How do you grip a surface where greasy side chains sit right beside charged ones? That was the problem posed by this site on a bacterial phage XkdN-like protein, whose helices and loops mix leucine, valine and isoleucine with lysine, arginine and aspartate. A binder had to cover the first kind without stranding the second.

Here is the target: MLFEDEKDYIMRMVKEMVRVFFSLMLGKKYVSVELEDKNKYKVSGKPLKELLIMADNGEINEAENVVLSDIDYSNKNEVAAAALFYQYLSEKNDDFLMENNYSKEEVLDGIKQIIEKSGYSDLANIDGIL

And here is the starting binder, a nanobody: QVQLVESGGGSVQAGGSLRLSCAASGNISSIWLYGWFRQGPGKEREGVASIIAKDGSTYYTDSVKGRFTISQDNAKNTIYLQMNSLKPEDTAMYFCAGIPDSDPSGEKDDGPDYWGRGTQVTVSS

Here is the predicted structure of the unmutated complex.
Amino acid sequence: MLFEDEKDYIMRMVKEMVRVFFSLMLGKKYVSVELEDKNKYKVSGKPLKELLIMADNGEINEAENVVLSDIDYSNKNEVAAAALFYQYLSEKNDDFLMENNYSKEEVLDGIKQIIEKSGYSDLANIDGIL
Amino acid sequence: QVQLVESGGGSVQAGGSLRLSCAASGNISSIWLYGWFRQGPGKEREGVASIIAKDGSTYYTDSVKGRFTISQDNAKNTIYLQMNSLKPEDTAMYFCAGIPDSDPSGEKDDGPDYWGRGTQVTVSS
């Protein structure tokens, strides 16, 4: 019961962080990573779709390393792409993440880092959003 | 339909203060988040501060945190931006925006739904 609430908590927190982040950074209504046009997004020189495919194949740490390798934090498209990458990971099954040497806590840490480095530290420090 | 009308812009010396107002009218119960955005000459529009209408939670960009305060007066349906310790780099057209709650149908919108016309803030050195 408590562990299920904790898992749900991280996914819910990440989704709300991305929702507020897209609203504050872009003035944009955000619903879900599934509804975003992923063809519009690129980060560190790679299309977002390719990075999500890497993650689906279990290359999660490898995909994350590519995302983080050369982000231009002044470029809103790259920052948005990175945020979408982490929301996508937050929706993965915990067992899938763990089998591939990753965790929901690393998702939360990753999105907080993106938001902080983008100049929105206020949002990154909201652990009690839920 | 929601209408947003900004006021309170003007010219000030560096270190000065201004208070912007955004009067909201129409179907404002649909608004999840109000935000202040700004656009300087030759620059992209950027977010400045936001407030969640339901619970009053506020968020700021790092460049204005500690200097700017967003607030709302629900009795007047007005959103404020108190700007203190103004710097020349704060010079911009300031816009109020209202972001509706998510559409359950799942249709995505790439931009904010409601924007004011803006009010100019000019900070001289």

Every structure and outcome you will meet was a model's prediction, untested by experiment. Numbering runs sequentially along each chain, not by an antibody scheme, and residues are the binder's unless I call them the target's.

## Candidate 1: W32Y and P112S

With W32Y in CDR1 and P112S in CDR3, predicted binding weakened. W32 had rested against target R19, V20 and S23. Tyrosine kept only R19 of these, adding a hydrogen bond to target E16. Position 112 made no lasting contact either way, but this pairing could not separate the two effects.

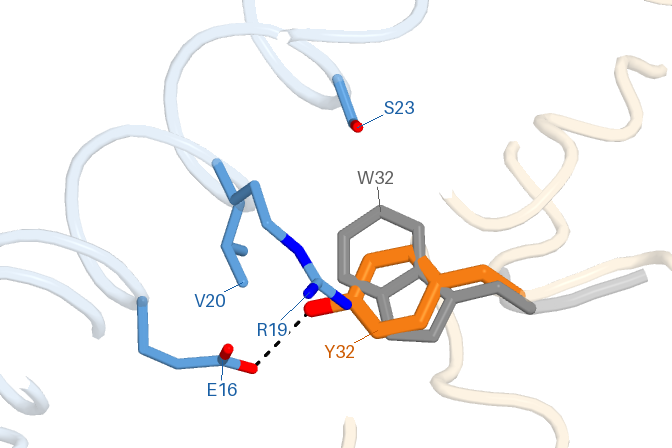
W32Y, with the old side chain gray, the new one orange, and target E16, R19, V20 and S23 blue. Throughout, dashed lines are the polar contacts of just the one model drawn; the text follows the consensus of the predictions, so the two can differ.

## Candidate 2: S102L

The S102L variant was predicted to engage the target less strongly than the running best, still the starting design. This CDR3 serine had hydrogen-bonded to the backbone of target Y30. Leucine instead leaned on target R19, K29 and V31, apparently a poor exchange for that bond.

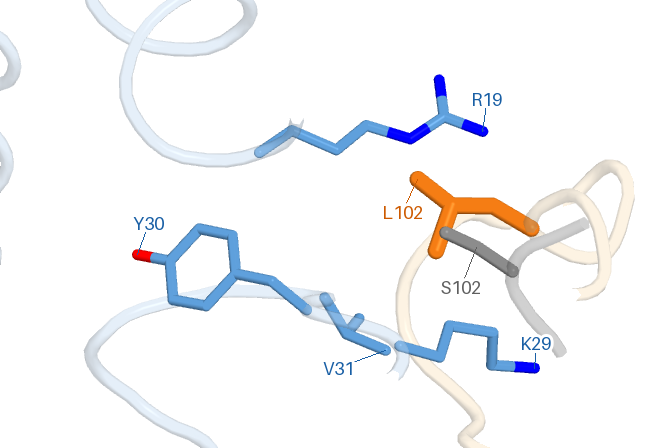
S102L beside target R19, K29, Y30 and V31.

## Candidate 3: L33M

When L33M was modeled, the complex was stabilized, and this became the running best. Both side chains touched target S23 from CDR1. The gains came in the framework, with hydrogen bonds from the G47 backbone to target Y120 and from T61 to the backbone of target G119. Perhaps flexible methionine let the binder settle more comfortably.

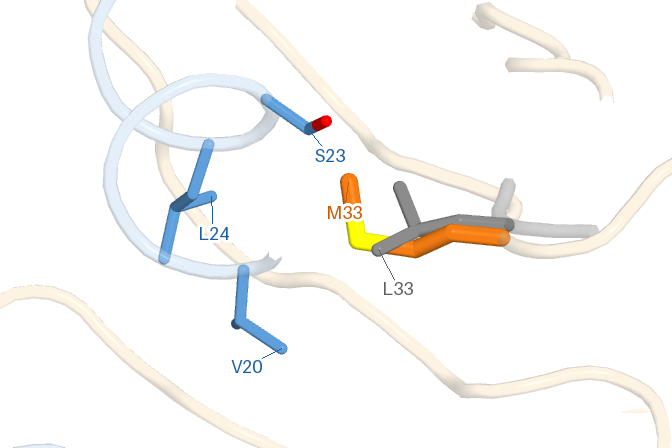
L33M beside target V20, S23 and L24.

## Candidate 4: P100L

P100L, added on top of L33M, rendered the binder less potent in the model. This CDR3 proline had only grazed target K29. Leucine's backbone bonded to target R19, but neighboring I99 lost target K29 and W32 lost target S23. Proline's rigidity may have been holding the loop in shape.

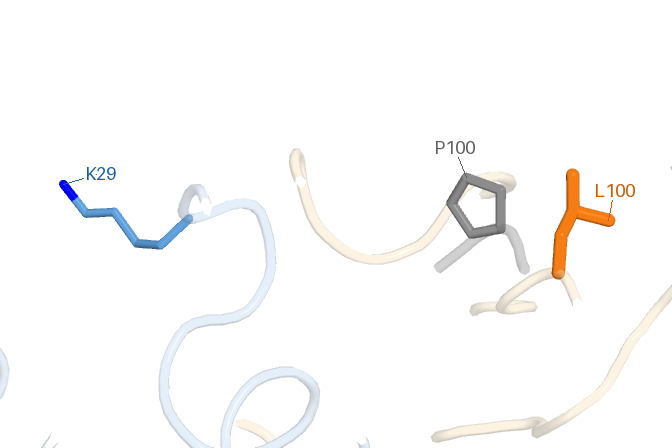
P100L beside target K29.

## Candidate 5: D113Q

Bearing D113Q, the binder was expected to bind less strongly. In CDR3, D113 had lain against target K28 and hydrogen-bonded to the backbone of target K29, a natural setting for an acid. Neutral glutamine held neither lysine.

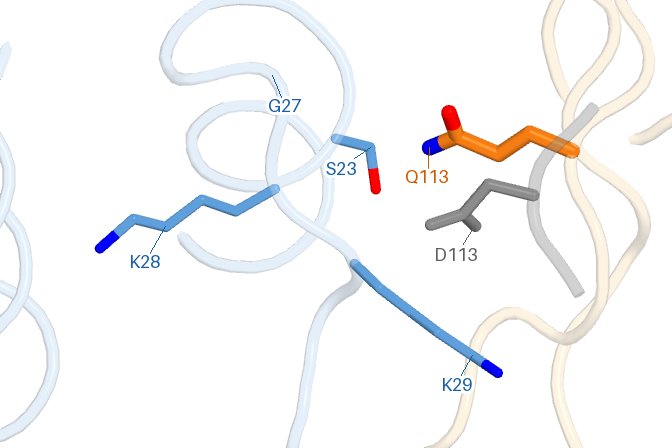
D113Q beside target S23, G27, K28 and K29.

## Candidate 6: D113I

Checked in silico, D113I looked like a wash and was not kept. Isoleucine gave up the hydrogen bond but nestled against target K28 and K29. Remember that lysine has a long hydrocarbon stem. Taken with glutamine, this suggested that staying in contact mattered more here than charge itself.

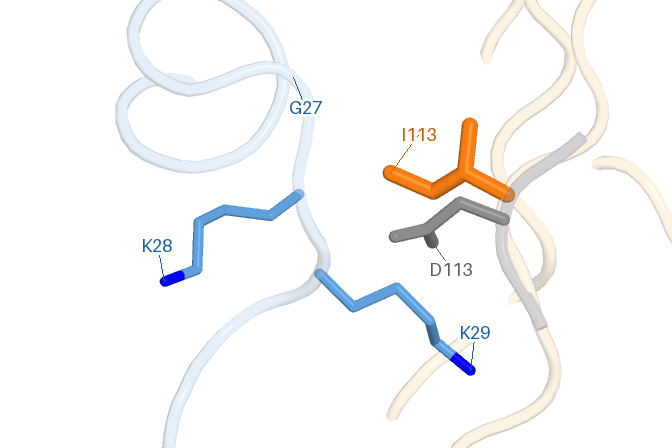
D113I beside target G27, K28 and K29.

## Candidate 7: D101S

With D101S, computed binding weakened. This CDR3 aspartate had formed a salt bridge with target R19, whereas uncharged serine found no steady partner. The binder also shifted, with W32 and M33 leaving target S23, so the bridge probably helped anchor that arrangement.

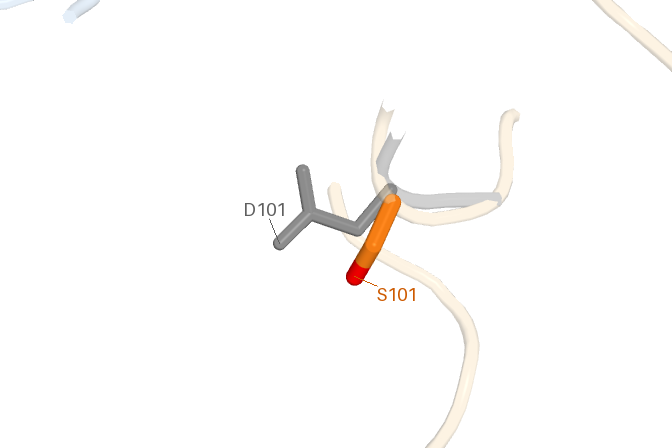
D101S, with the old binder laid onto the new pose and no target residue near enough to draw.

## Candidate 8: Y59I

The Y59I variant engaged the target less strongly than the running best did, by prediction. In CDR2, Y59 had spanned a hydrophobic patch of target V20, L123 and I126. Isoleucine kept the last two but missed V20, so it seemed greasy enough but too short.

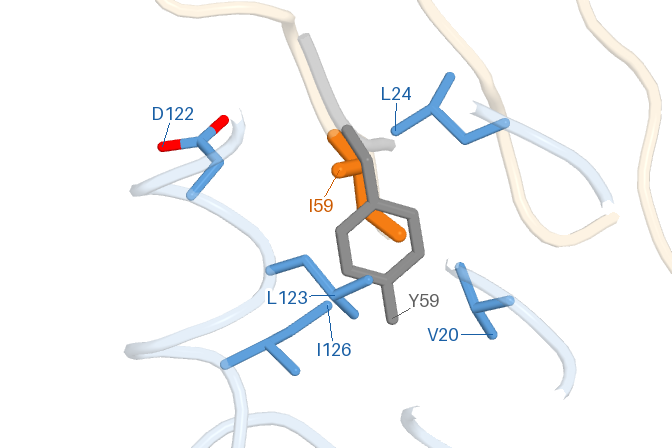
Y59I beside target V20, L24, D122, L123 and I126.

## Candidate 9: W32Y

When W32Y was modeled without P112S, the complex was destabilized. Again tyrosine touched target R19 and bonded to target E16 while surrendering target V20 and S23. So this replacement sufficed for a loss, plausibly because one ring covered less of the helix than tryptophan's two.

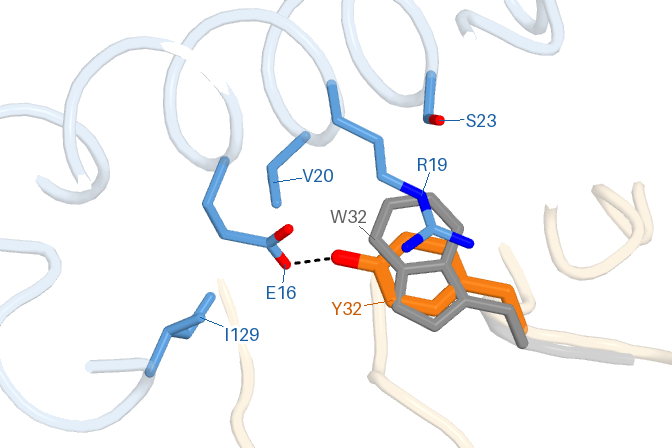
W32Y beside target E16, R19, V20, S23 and I129.

## Candidate 10: T58L

T58L lowered the binder's predicted potency. Old and new side chains in CDR2 both merely brushed target D122. Y59 gained contact with that aspartate and W32 lost target S23, but the contacts offered no clear explanation.

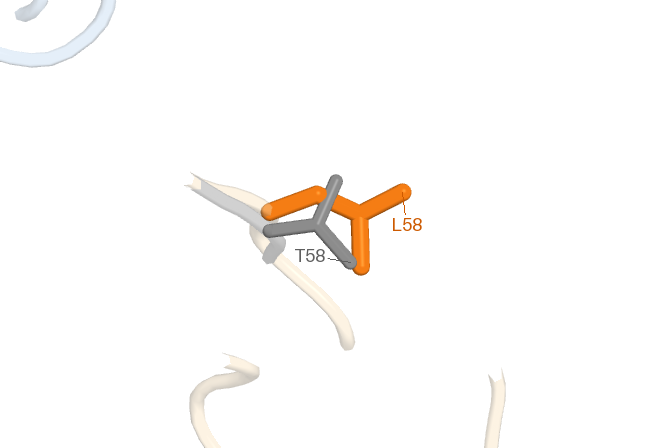
T58L, with no target residue near enough to draw.

## Candidate 11: I99T

Bearing I99T, the binder was predicted to bind far less strongly. From CDR3, I99 had fitted against target S23, G27, K28 and K29, where a helix runs into a loop. Threonine, similarly branched but smaller and polar, scarcely reached even S23.

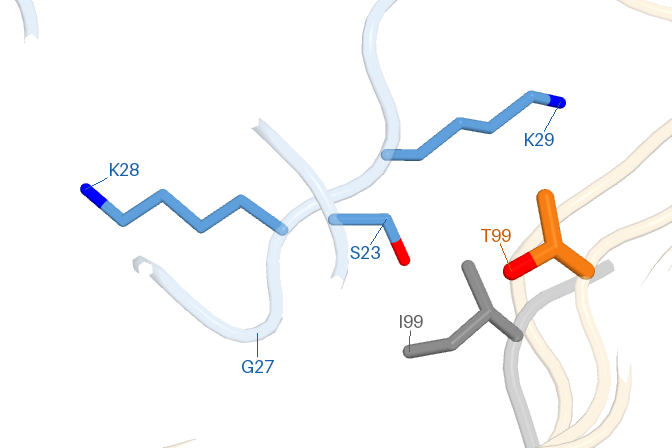
I99T beside target S23, G27, K28 and K29.

## Candidate 12: I99N

Checked in silico, I99N looked like a major downgrade. Asparagine did make a hydrogen bond to target S23, but isoleucine's broad packing was gone. A polar bond apparently could not substitute for that nonpolar fit.

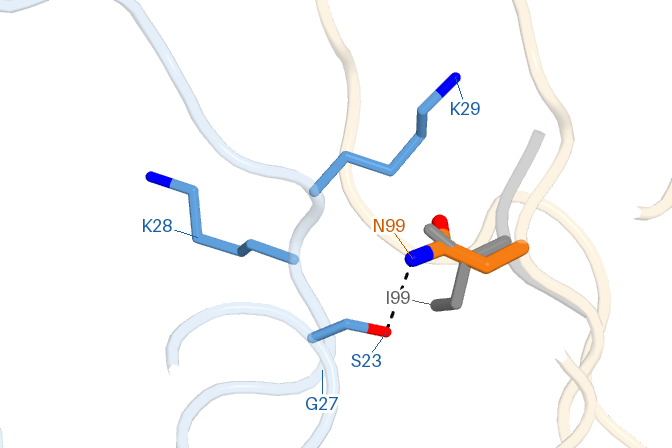
I99N beside target S23, G27, K28 and K29.

## Candidate 13: W32D

With W32D, modeled binding weakened. Aspartate formed a salt bridge with target R19, which you might find appealing. Yet like tyrosine it abandoned target V20 and S23, again suggesting that tryptophan's breadth was worth more.

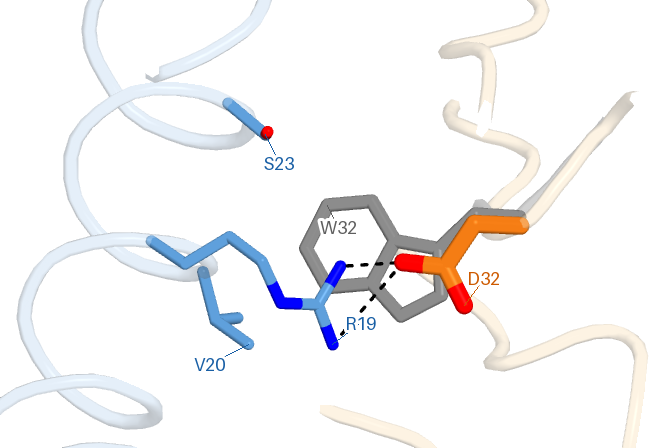
W32D beside target R19, V20 and S23.

## Candidate 14: I99Q

The I99Q variant was computed to engage the target far less strongly than the running best. Glutamine bonded to target S23 and reached target K29, but missed target G27 and K28. Three polar shapes had now fared badly here, pointing to a need for hydrophobic packing.

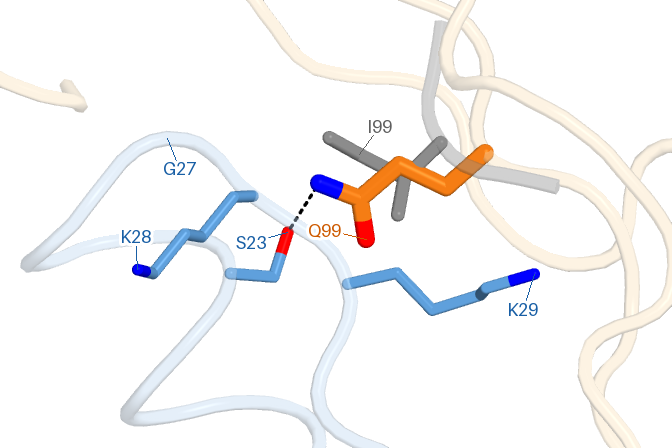
I99Q beside target S23, G27, K28 and K29.

## Candidate 15: D55I and Y59P

When D55I and Y59P were modeled together in CDR2, the complex was stabilized, and both joined L33M in the running best. D55 had lacked a steady partner, while isoleucine found nonpolar company in target G128 and I129. P59 left tyrosine's hydrophobic patch to sit against target Y120 and D122, its backbone bonding to that Y120.

The whole binder moved, too: M33 went from target S23 to L24, W32 left target V20 and S23, and E44 reached target K76. Neither replacement was tried alone, so neither can take the credit.

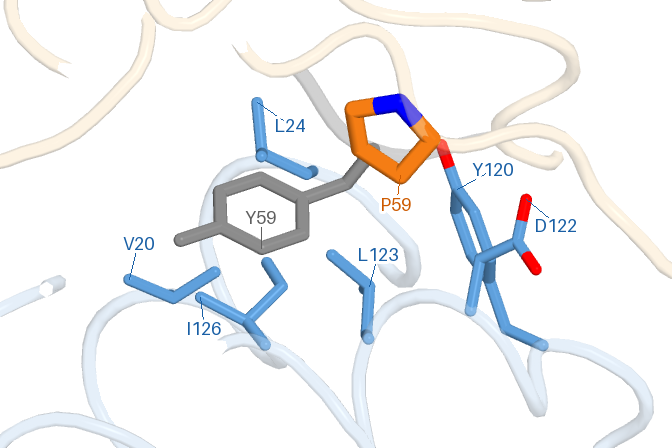
Y59P beside target V20, L24, Y120, D122, L123 and I126.

## Candidate 16: G111H

G111H rendered the binder far less potent in the prediction. This CDR3 glycine had skimmed target S23, K28 and K29. Histidine made no stable contact, and the binder shifted, breaking the backbone bond between G47 and target M25 and pulling S50 off target L24. There was probably no room for a bulky ring.

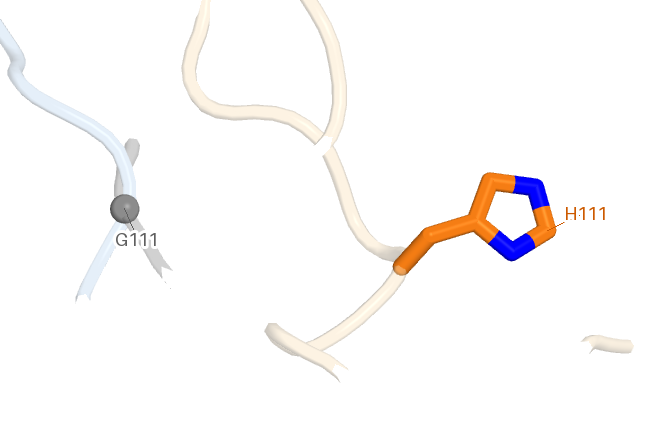
G111H, with the old binder laid onto the new pose and no target residue near enough to draw.

## Candidate 17: I55L and G106A

Bearing I55L and G106A, the binder was expected to bind less strongly. Leucine kept isoleucine's contacts with target G128 and I129, and A106 grazed target Y30 where glycine had made no steady contact. Elsewhere in CDR3, S102 and E107 gained hydrogen bonds, but D110 lost its salt bridge to target R19 and its backbone bond to target Y30. That rearrangement may explain the loss, though either replacement could have caused it.

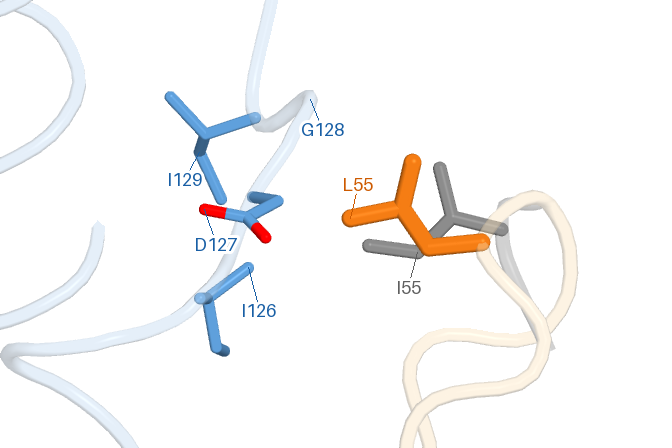
I55L beside target I126, D127, G128 and I129.

## What this target wanted

The overall best was candidate 15, carrying L33M, D55I and Y59P. It was predicted to bind better than the start, with a confidently modeled interface.

Here is its sequence: QVQLVESGGGSVQAGGSLRLSCAASGNISSIWMYGWFRQGPGKEREGVASIIAKIGSTPYTDSVKGRFTISQDNAKNTIYLQMNSLKPEDTAMYFCAGIPDSDPSGEKDDGPDYWGRGTQVTVSS

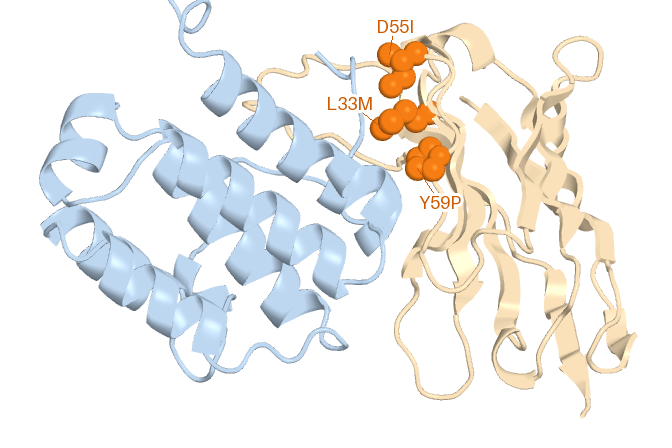
The final complex, with the target pale blue, the binder pale orange, and the L33M, D55I and Y59P side chains as orange spheres.

So what did the predictions favor? They favored nonpolar cover: M33, F37 and I52 on target L24, and W32, I52 and I55 on target I129, with I55 and P59 supported only as a pair. Around that cover, P59 through D62 and K65 held target G119 through D122, while E44 and R45 held target K76. In CDR3, the acids D110 and D113 paired with target R19 and K29, and tiny glycine suited position 111.

Before the binder shifted, the predictions also favored broad tryptophan at 32, hydrophobic isoleucine at 99, proline at 100, an acid at 101 and serine at 102. All were retained, though none was retested afterward. Above all, the predictions argued against polar side chains at 99 and bulk at 111, and against trading broad packing for a lone hydrogen bond or salt bridge.